# Designing a minibinder against a DUF86 protein

The binder covers a mostly helical surface on a DUF86 domain-containing protein from Bradyrhizobium. Alanine, valine and leucine side chains lie there among polar and charged groups, beside a loop that carries a tyrosine.

Target sequence: MPSDRIDGTLRDILHHIDLAAEFAGTADRQAFAADLRAVYAVTRCLEIISEASRRLPEKLKERHPAIAWRQMAAAGNVYRHNYEDVAAHLVWETVQQALPALRAVVEEEIARLQS

The starting design is an 85-residue minibinder that meets this surface with its first and third helices.

Starting sequence: SLEALIADFNETAEEVRAYLRELAEVIEAVRANGVPAAEERLRKLGIDPSDSADTIVEKLVDRYEDFPAVFEWVTATFKAGLAAQ

Predicted structure:
């Protein structure tokens, strides 16, 4: 019954956004790329976020057209297969550039479900 | 700072471009001249040169086709953030 696990999916995304930020810490680009434990942990968070985003309903995504939903869903394939230095820099950029906007949308939609 | 974020983004973009170019060149080298011609480059890419040429090309092509999606996600969000400024 898809009567809706949206709340669980949103909270899963939120949790992993916060973990990714925590694991990235205050490292700069070079420090992050050199810290393989952080790179692996954050990459796994991004893979989970990508997969979970595929389960979100289209009407939710239509409310937030500034989020690159299609690109986010496609990015998970890369995270599953590759771990190169350039991938570590892309992972860092994702945490810095993309996750804050997604976090705001996820919090908004959680609040929407509770009101 | 915004200047630091732009500089980091541009550096990553150049690295992505160079990486994709290397993949394309290695694919061409394996197809044209066989695995021995690209053995060291394959190892740097984390691909086992003892695999068959067909398997190696398949792995490289899959990576070449899939890798841009992560950069496109970051790029799309980065551009949207700049436009909102």
């Amino acid at each position: 019954m898809p009567s809706d696990r949206i709340d669980g999916t949103l909270r899963d995304i939120l949790h992993h956004i916060d973990l990714a930020a925590e694991f990235a810490g205050t490292a700069d680009r070079q420090a992050f790329a050199a810290d393989l434990r952080a790179v692996y942990a954050v990459t796994r968070c991004l893979e989970i976020i990508s997969e979970a985003s595929r389960r979100l309903p289209e009407k939710l995504k239509e409310r937030h057209p500034a989020i690159a939903w299609r690109q986010m869903a496609a990015a998970g394939n890369v995270y599953r297969h590759n771990y190169e230095d350039v991938a570590a820099h892309l992972v860092w950029e994702t945490v810095q550039q993309a996750l804050p906007a997604l976090r705001a949308v996820v919090e908004e939609e959680i609040a929407r479900l509770q009101s | 700072s915004l200047e630091a974020l732009i500089a980091d983004f541009n550096e990553t973009a150049e690295e992505v471009r160079a990486y994709l170019r290397e993949l394309a060149e290695v694919i061409e080298a394996v197809r044209a001249n066989g695995v021995p011609a690209a053995e060291e480059r394959l190892r740097k890419l984390g691909i086992d040169p003892s695999d068959s040429a067909d398997t190696i090309v398949e792995k490289l092509v899959d990576r070449y086709e899939d890798f841009p999606a992560v950069f496109e996600w970051v790029t799309a969000t980065f551009k949207a953030g700049l436009a909102a400024q």

Every structure and binding outcome here comes from computation, not from experiment. Each trial makes substitutions in the current lead, the best binder so far.

## Trial 1

Problem: In helix 3, Phe71 touches target Leu90, while Trp73 lies against a patch including target Met72, Ala75 and Thr94. What follows from Phe71 to Met and Trp73 to Pro?

Solution: Computed binding goes down sharply, and no reliable complex is predicted. Proline probably both removes a broad contact and disrupts the helix, though the two substitutions are not tested separately.

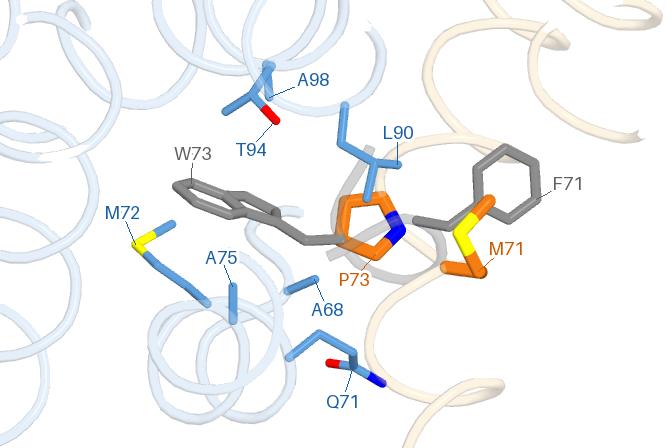
Trp73 to Pro and Phe71 to Met, with old side chains gray, new ones orange, and target residues including Met72, Leu90 and Thr94 blue. The close-ups each come from a single predicted structure, whose polar contacts are dashed; the description keeps to bonds found in a majority of the models.

## Trial 2

Problem: Also in helix 3, Asp66 grazes target Asn77 and Val78, and Val70 contacts target Ala75, Val78, Tyr79 and Leu90. How do Asp66 to Gln and Val70 to Tyr fare?

Solution: The score is essentially unchanged, so the start remains the current lead. Gln66 rests on target Asn77. Tyr70 keeps valine's contacts and hydrogen-bonds to target Tyr79, Thr94 and the Leu90 backbone. The cost of fitting a large ring may offset those bonds.

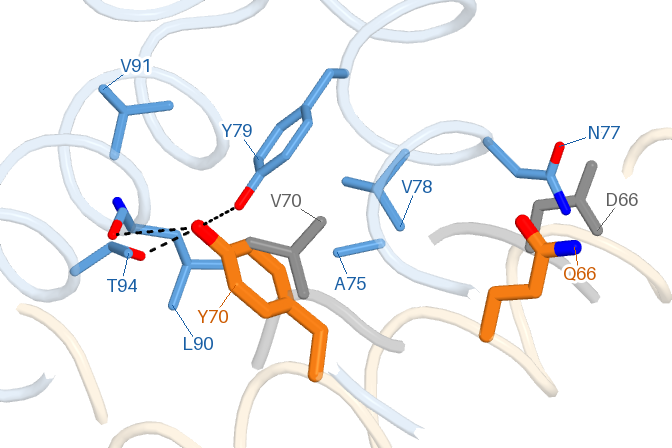
Val70 to Tyr and Asp66 to Gln, with target Asn77, Tyr79, Leu90 and Thr94.

## Trial 3

Problem: Glu15 in helix 1 forms a salt bridge with target Arg29 and a hydrogen bond with target His89. Trp73 covers the patch around target Met72. What do Glu15 to Thr and Trp73 to Thr do?

Solution: The variant is inferior by the score, and its placement is uncertain. Threonine lacks both glutamate's charge and tryptophan's broad face, so either loss could matter.

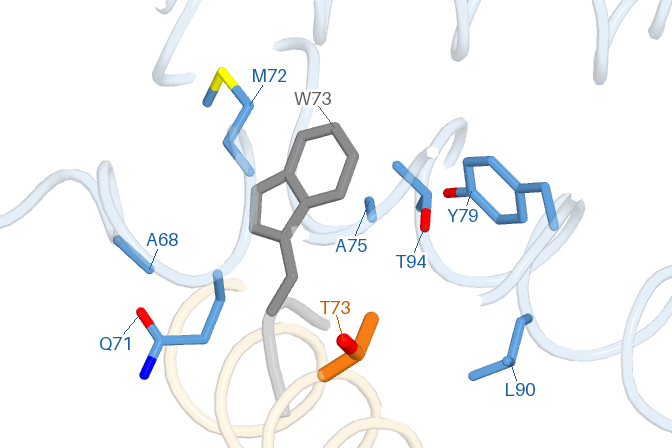
Trp73 to Thr, with target Gln71, Met72, Ala75 and Thr94.

## Trial 4

Problem: In helix 3, Arg63 has no lasting target contact and Ala80 only brushes target Ala66. What comes of Arg63 to Leu and Ala80 to Leu?

Solution: Computed binding holds about level, and neither is kept. Leu63 reaches target His81 and Leu80 meets target Ala66, but these peripheral contacts may bury too little surface to count.

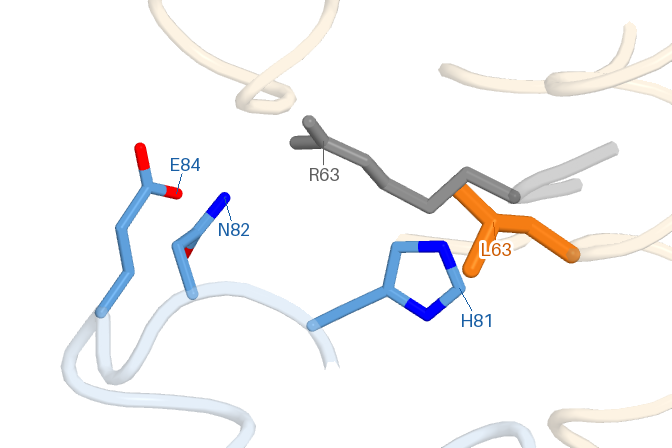
Arg63 to Leu, with target His81, Asn82 and Glu84.

## Trial 5

Problem: Glu11 in helix 1 pairs with the charge of target Arg29, and Phe78 in helix 3 leans on target Gln97. How does the design respond to Glu11 to Gln and Phe78 to Leu?

Solution: It scores much like the current lead, which stays. Both new side chains touch the same partners, although the salt bridge is gone. Binder Glu15 also pairs with target Arg29, perhaps making that bridge dispensable.

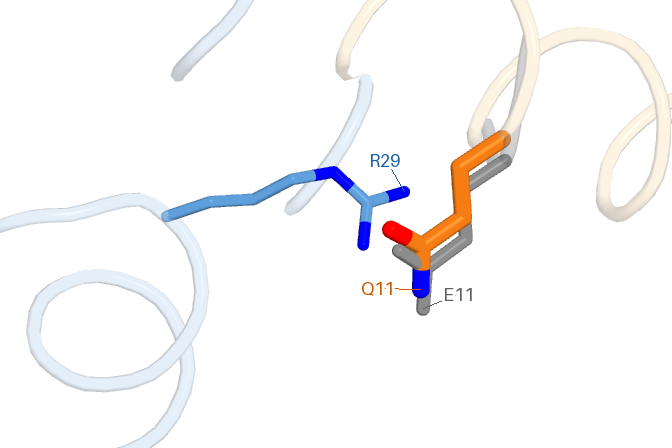
Glu11 to Gln, with target Arg29.

## Trial 6

Problem: Glu15 bonds to target Arg29 and His89, and Phe78 contacts target Gln97. What is the effect of Glu15 to Asp and Phe78 to His?

Solution: Computed binding goes down, leaving no dependable model of the complex. Aspartate keeps the charge but may be too short to reach both partners. A contribution from His78 cannot be excluded.

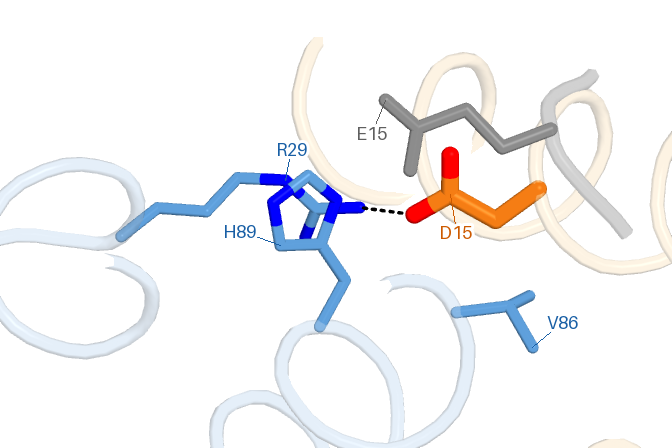
Glu15 to Asp, with target Arg29, Val86 and His89.

## Trial 7

Problem: Asp66 skims the target's loop, and Val70 sits among target Ala75, Val78, Tyr79 and Leu90. What happens with Asp66 to Pro and Val70 to His?

Solution: This design is far superior by the score and becomes the current lead, carrying both substitutions forward. Pro66 lies against target Tyr79. His70 touches target Ala75, Leu90 and Val91 and hydrogen-bonds to target Asn77, Tyr79 and Thr94. Binder Phe67 also gains contact with target Tyr79.

Tyr70 makes similar bonds in trial 2 without benefit, so bonding alone is an unlikely explanation. The smaller histidine may fit more easily, or proline may settle the local backbone against the loop. Neither can take sole credit.

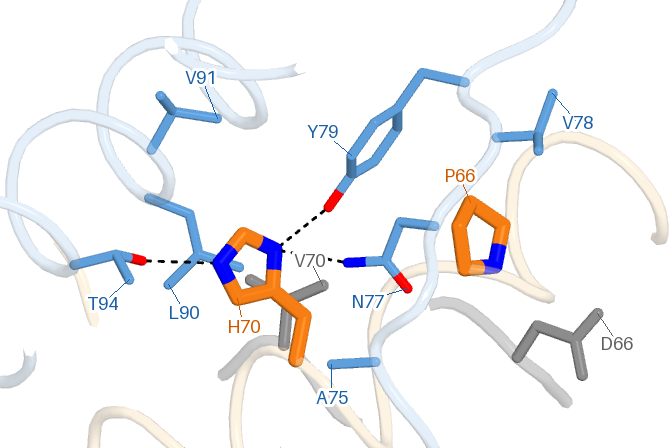
Val70 to His and Asp66 to Pro, with target Asn77, Tyr79, Val91 and Thr94.

## Trial 8

Problem: Late in helix 3, Thr77 touches target Ala98 and Phe78 touches target Gln97. Where do Thr77 to Trp and Phe78 to Thr take the design?

Solution: Computed binding goes down steeply, and the binder cannot be placed with confidence. Tryptophan plausibly finds too little room against the target helix, although Thr78, a poor helix former, may share the blame.

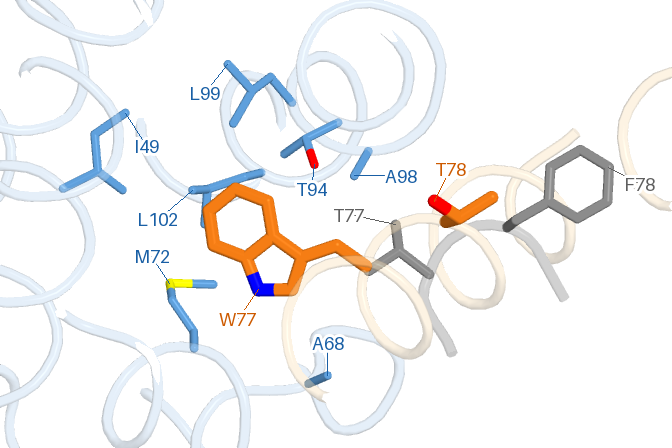
Thr77 to Trp and Phe78 to Thr, with target Met72, Ala98 and Leu99.

## Trial 9

Problem: Along helix 3, Glu72 rests on target Gln71 and Ala76 just reaches target Ala68. What results from Glu72 to Asn and Ala76 to Met?

Solution: The pair is far inferior by the score and yields no trustworthy bound structure. Asparagine may weaken the helix, or methionine may crowd the target, but the contacts cannot settle this.

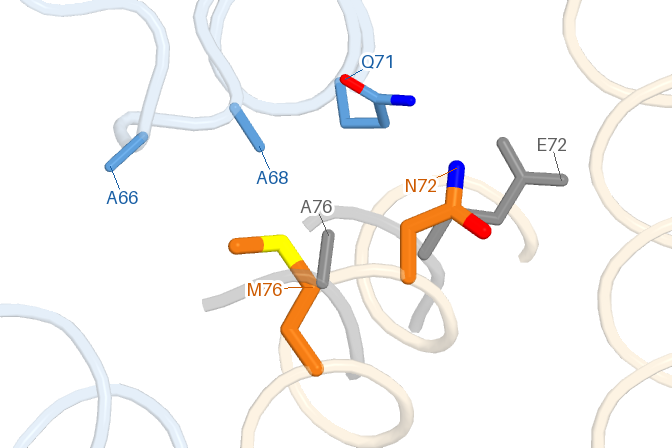
Ala76 to Met and Glu72 to Asn, with target Ala66, Ala68 and Gln71.

## Trial 10

Problem: Phe71 contacts target Leu90, and Phe78 contacts target Gln97. How do Phe71 to Met and Phe78 to Ser compare?

Solution: Computed binding hardly moves, and the current lead stands. Met71 only grazes target Leu90, while Ser78 still meets target Gln97. Neither ring appears essential, which points to Pro73 as the likely trouble in trial 1.

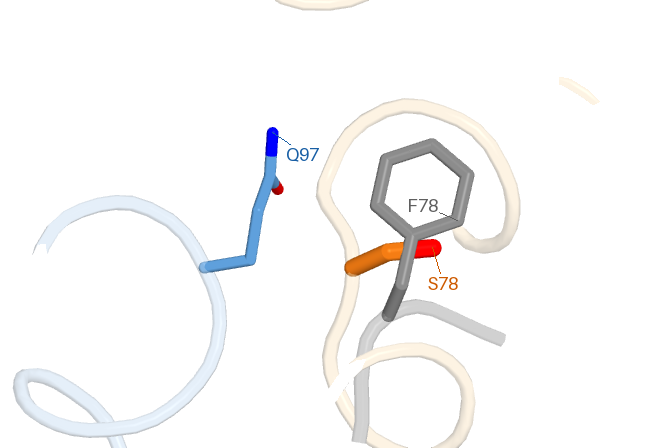
Phe78 to Ser, with target Gln97.

## Trial 11

Problem: Thr77 lies against target Ala98, while Lys79, on the same binder helix, has no regular target partner. What do Thr77 to Ser and Lys79 to Glu bring?

Solution: Computed binding goes up, and both pass into the current lead. Ser77 touches target Gln97 and Ala98, binder Val74 regains target Gln97, and Glu79 still lacks a steady contact. Serine may let the helices sit closer, though the charge reversal could also help indirectly.

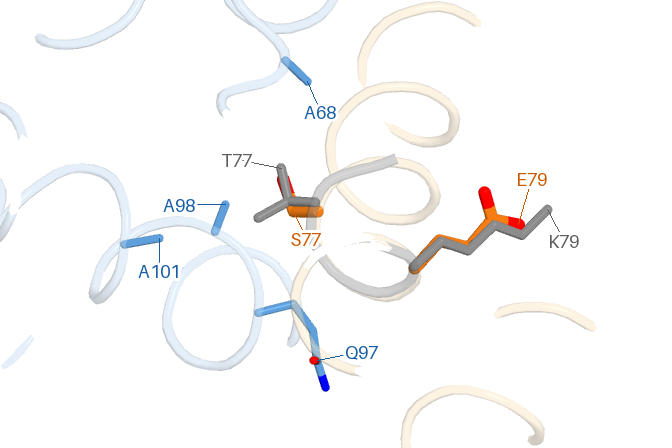
Thr77 to Ser and Lys79 to Glu, with target Gln97, Ala98 and Ala101.

## Trial 12

Problem: In helix 1, Glu11 forms its salt bridge with target Arg29, and Val16 nestles against target Val86 and Leu90. What follows from Glu11 to Val and Val16 to Phe?

Solution: By the score, the result is far inferior. Val11 scarcely reaches target Arg29. Phe16 keeps valine's partners, but binder Asp8, Phe9 and Thr12 lose contacts, suggesting that the ring pushes helix 1 out of place. The missing salt bridge alone seems insufficient, since trial 5 tolerates its loss.

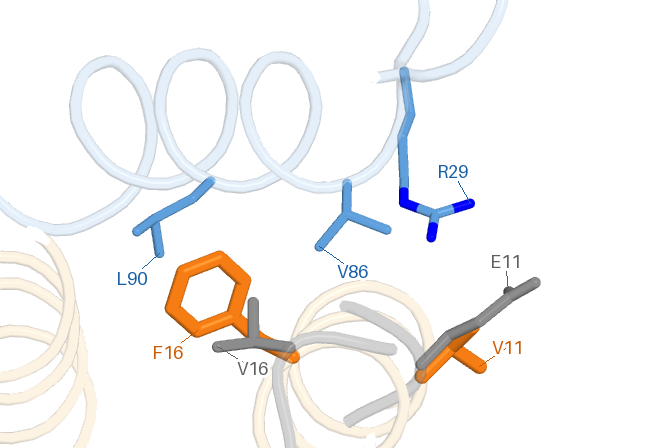
Val16 to Phe and Glu11 to Val, with target Arg29, Val86 and Leu90.

## Trial 13

Problem: Asp8 in helix 1 touches target Trp92, and Pro66 touches target Tyr79. How do Asp8 to Thr and Pro66 to Leu fare?

Solution: Computed binding goes down. Thr8 contacts target Arg29 and Trp92, while Leu66 meets target Val78 instead of Tyr79. Binder Thr12 and Val16 both lose target Leu90, so replacing proline may alter how the binder sits.

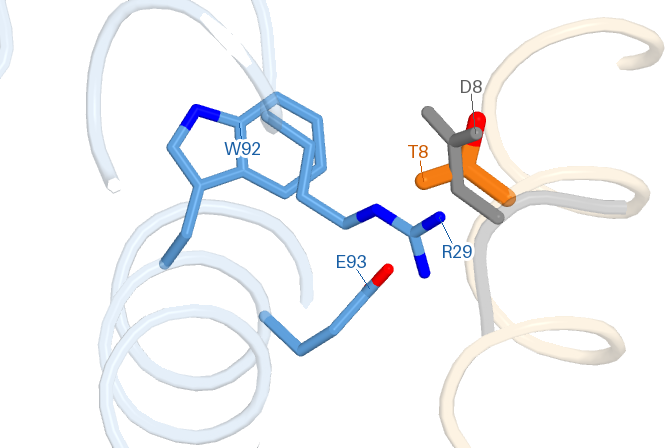
Asp8 to Thr, with target Arg29, Trp92 and Glu93.

## Trial 14

Problem: Glu65 in helix 3 makes no consistent target contact. His70 hydrogen-bonds to target Tyr79 and Thr94 and touches target Leu90 and Val91. What happens with Glu65 to His and His70 to Arg?

Solution: The variant is far inferior by the score, with no convincing bound arrangement. The likelier cause is arginine, whose long, charged side chain would suit this partly nonpolar pocket poorly.

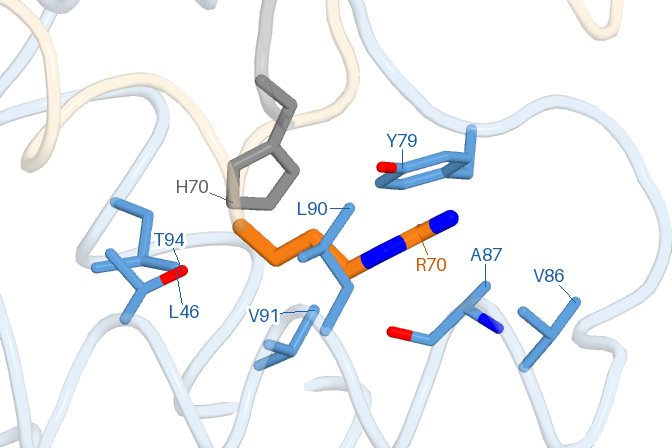
His70 to Arg, laid onto the earlier design's pose, with target Tyr79, Leu90, Val91 and Thr94.

## Trial 15

Problem: Val16 contacts target Val86 and Leu90, while Phe67 in helix 3 spans target Tyr79, Val86, Ala87 and Leu90. What is the effect of Val16 to Ile and Phe67 to Leu?

Solution: Together they send computed binding down. Ile16 keeps the same partners, but Leu67 only brushes target Val78 and Leu90, and binder Pro66 loses target Tyr79. Leucine probably cannot fill the ring's space, though isoleucine's extra bulk may also matter.

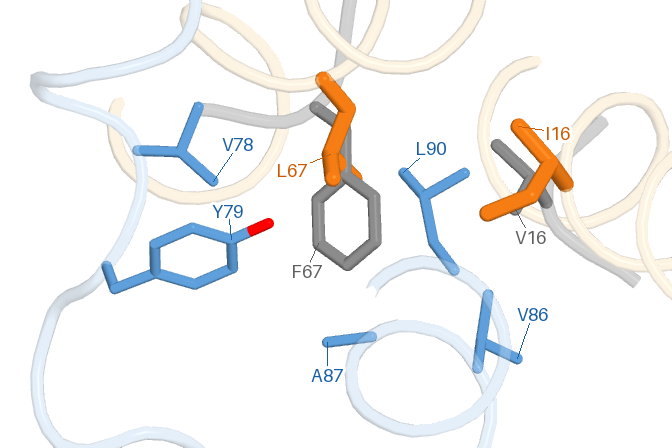
Phe67 to Leu and Val16 to Ile, with target Tyr79, Val86, Ala87 and Leu90.

## Trial 16

Problem: Asp8 rests on target Trp92, and Glu40 in helix 2 has no stable target contact. What comes of Asp8 to Thr and Glu40 to Asp?

Solution: The score stays about the same, and neither is adopted. Thr8 again touches target Arg29 and Trp92, while Asp40 gains no partner. Since Thr8 is tolerated here, Leu66 is the likelier cause of the decline in trial 13.

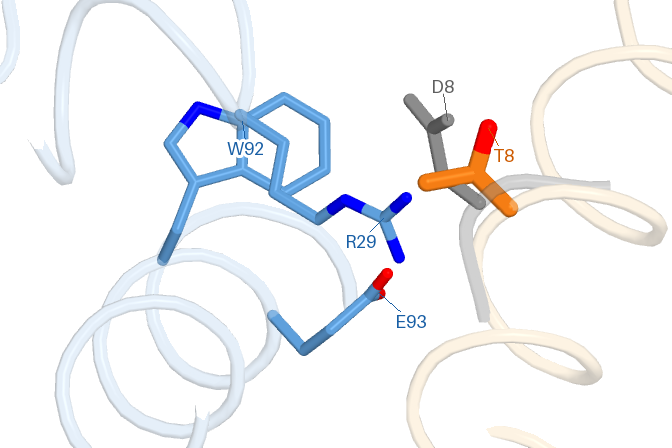
Asp8 to Thr, with target Arg29, Trp92 and Glu93.

## What this target wants

The best design comes from trial 11 and is far superior to the start by the score. It carries Asp66 to Pro, Val70 to His, Thr77 to Ser and Lys79 to Glu.

Final sequence: SLEALIADFNETAEEVRAYLRELAEVIEAVRANGVPAAEERLRKLGIDPSDSADTIVEKLVDRYEPFPAHFEWVTASFEAGLAAQ

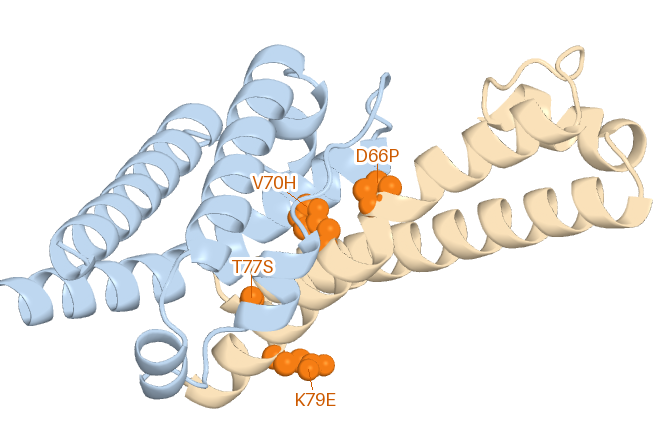
The whole final complex, with the target pale blue, the binder pale orange, and side chains that differ from the start as orange spheres.

The predictions favor a closely fitted helix 3. Binder Pro66 and the aromatic Phe67 lie against target Tyr79, while the compact, polar ring of His70 bonds to target Tyr79 and Thr94. Binder Trp73 supplies a broad face over target Met72 and Ala75. A small serine at binder position 77, tested together with Glu79, suits the approach to target Ala98.

On helix 1, they favor a modest nonpolar side chain, Val16, against target Val86 and Leu90, and the full reach of Glu15 toward target Arg29 and His89. Binder positions 8, 11, 63, 71, 78 and 80 accept some substitutions without predicted gain.

Because the substitutions come in pairs, what to avoid is an inference. The predictions disfavor removing the binder's rings at 67 and 73, shortening Glu15, replacing Pro66 with leucine, putting arginine at 70, and combining Asn72 with Met76. They also disfavor large aromatic side chains at 16 and 77, where small ones already meet the target.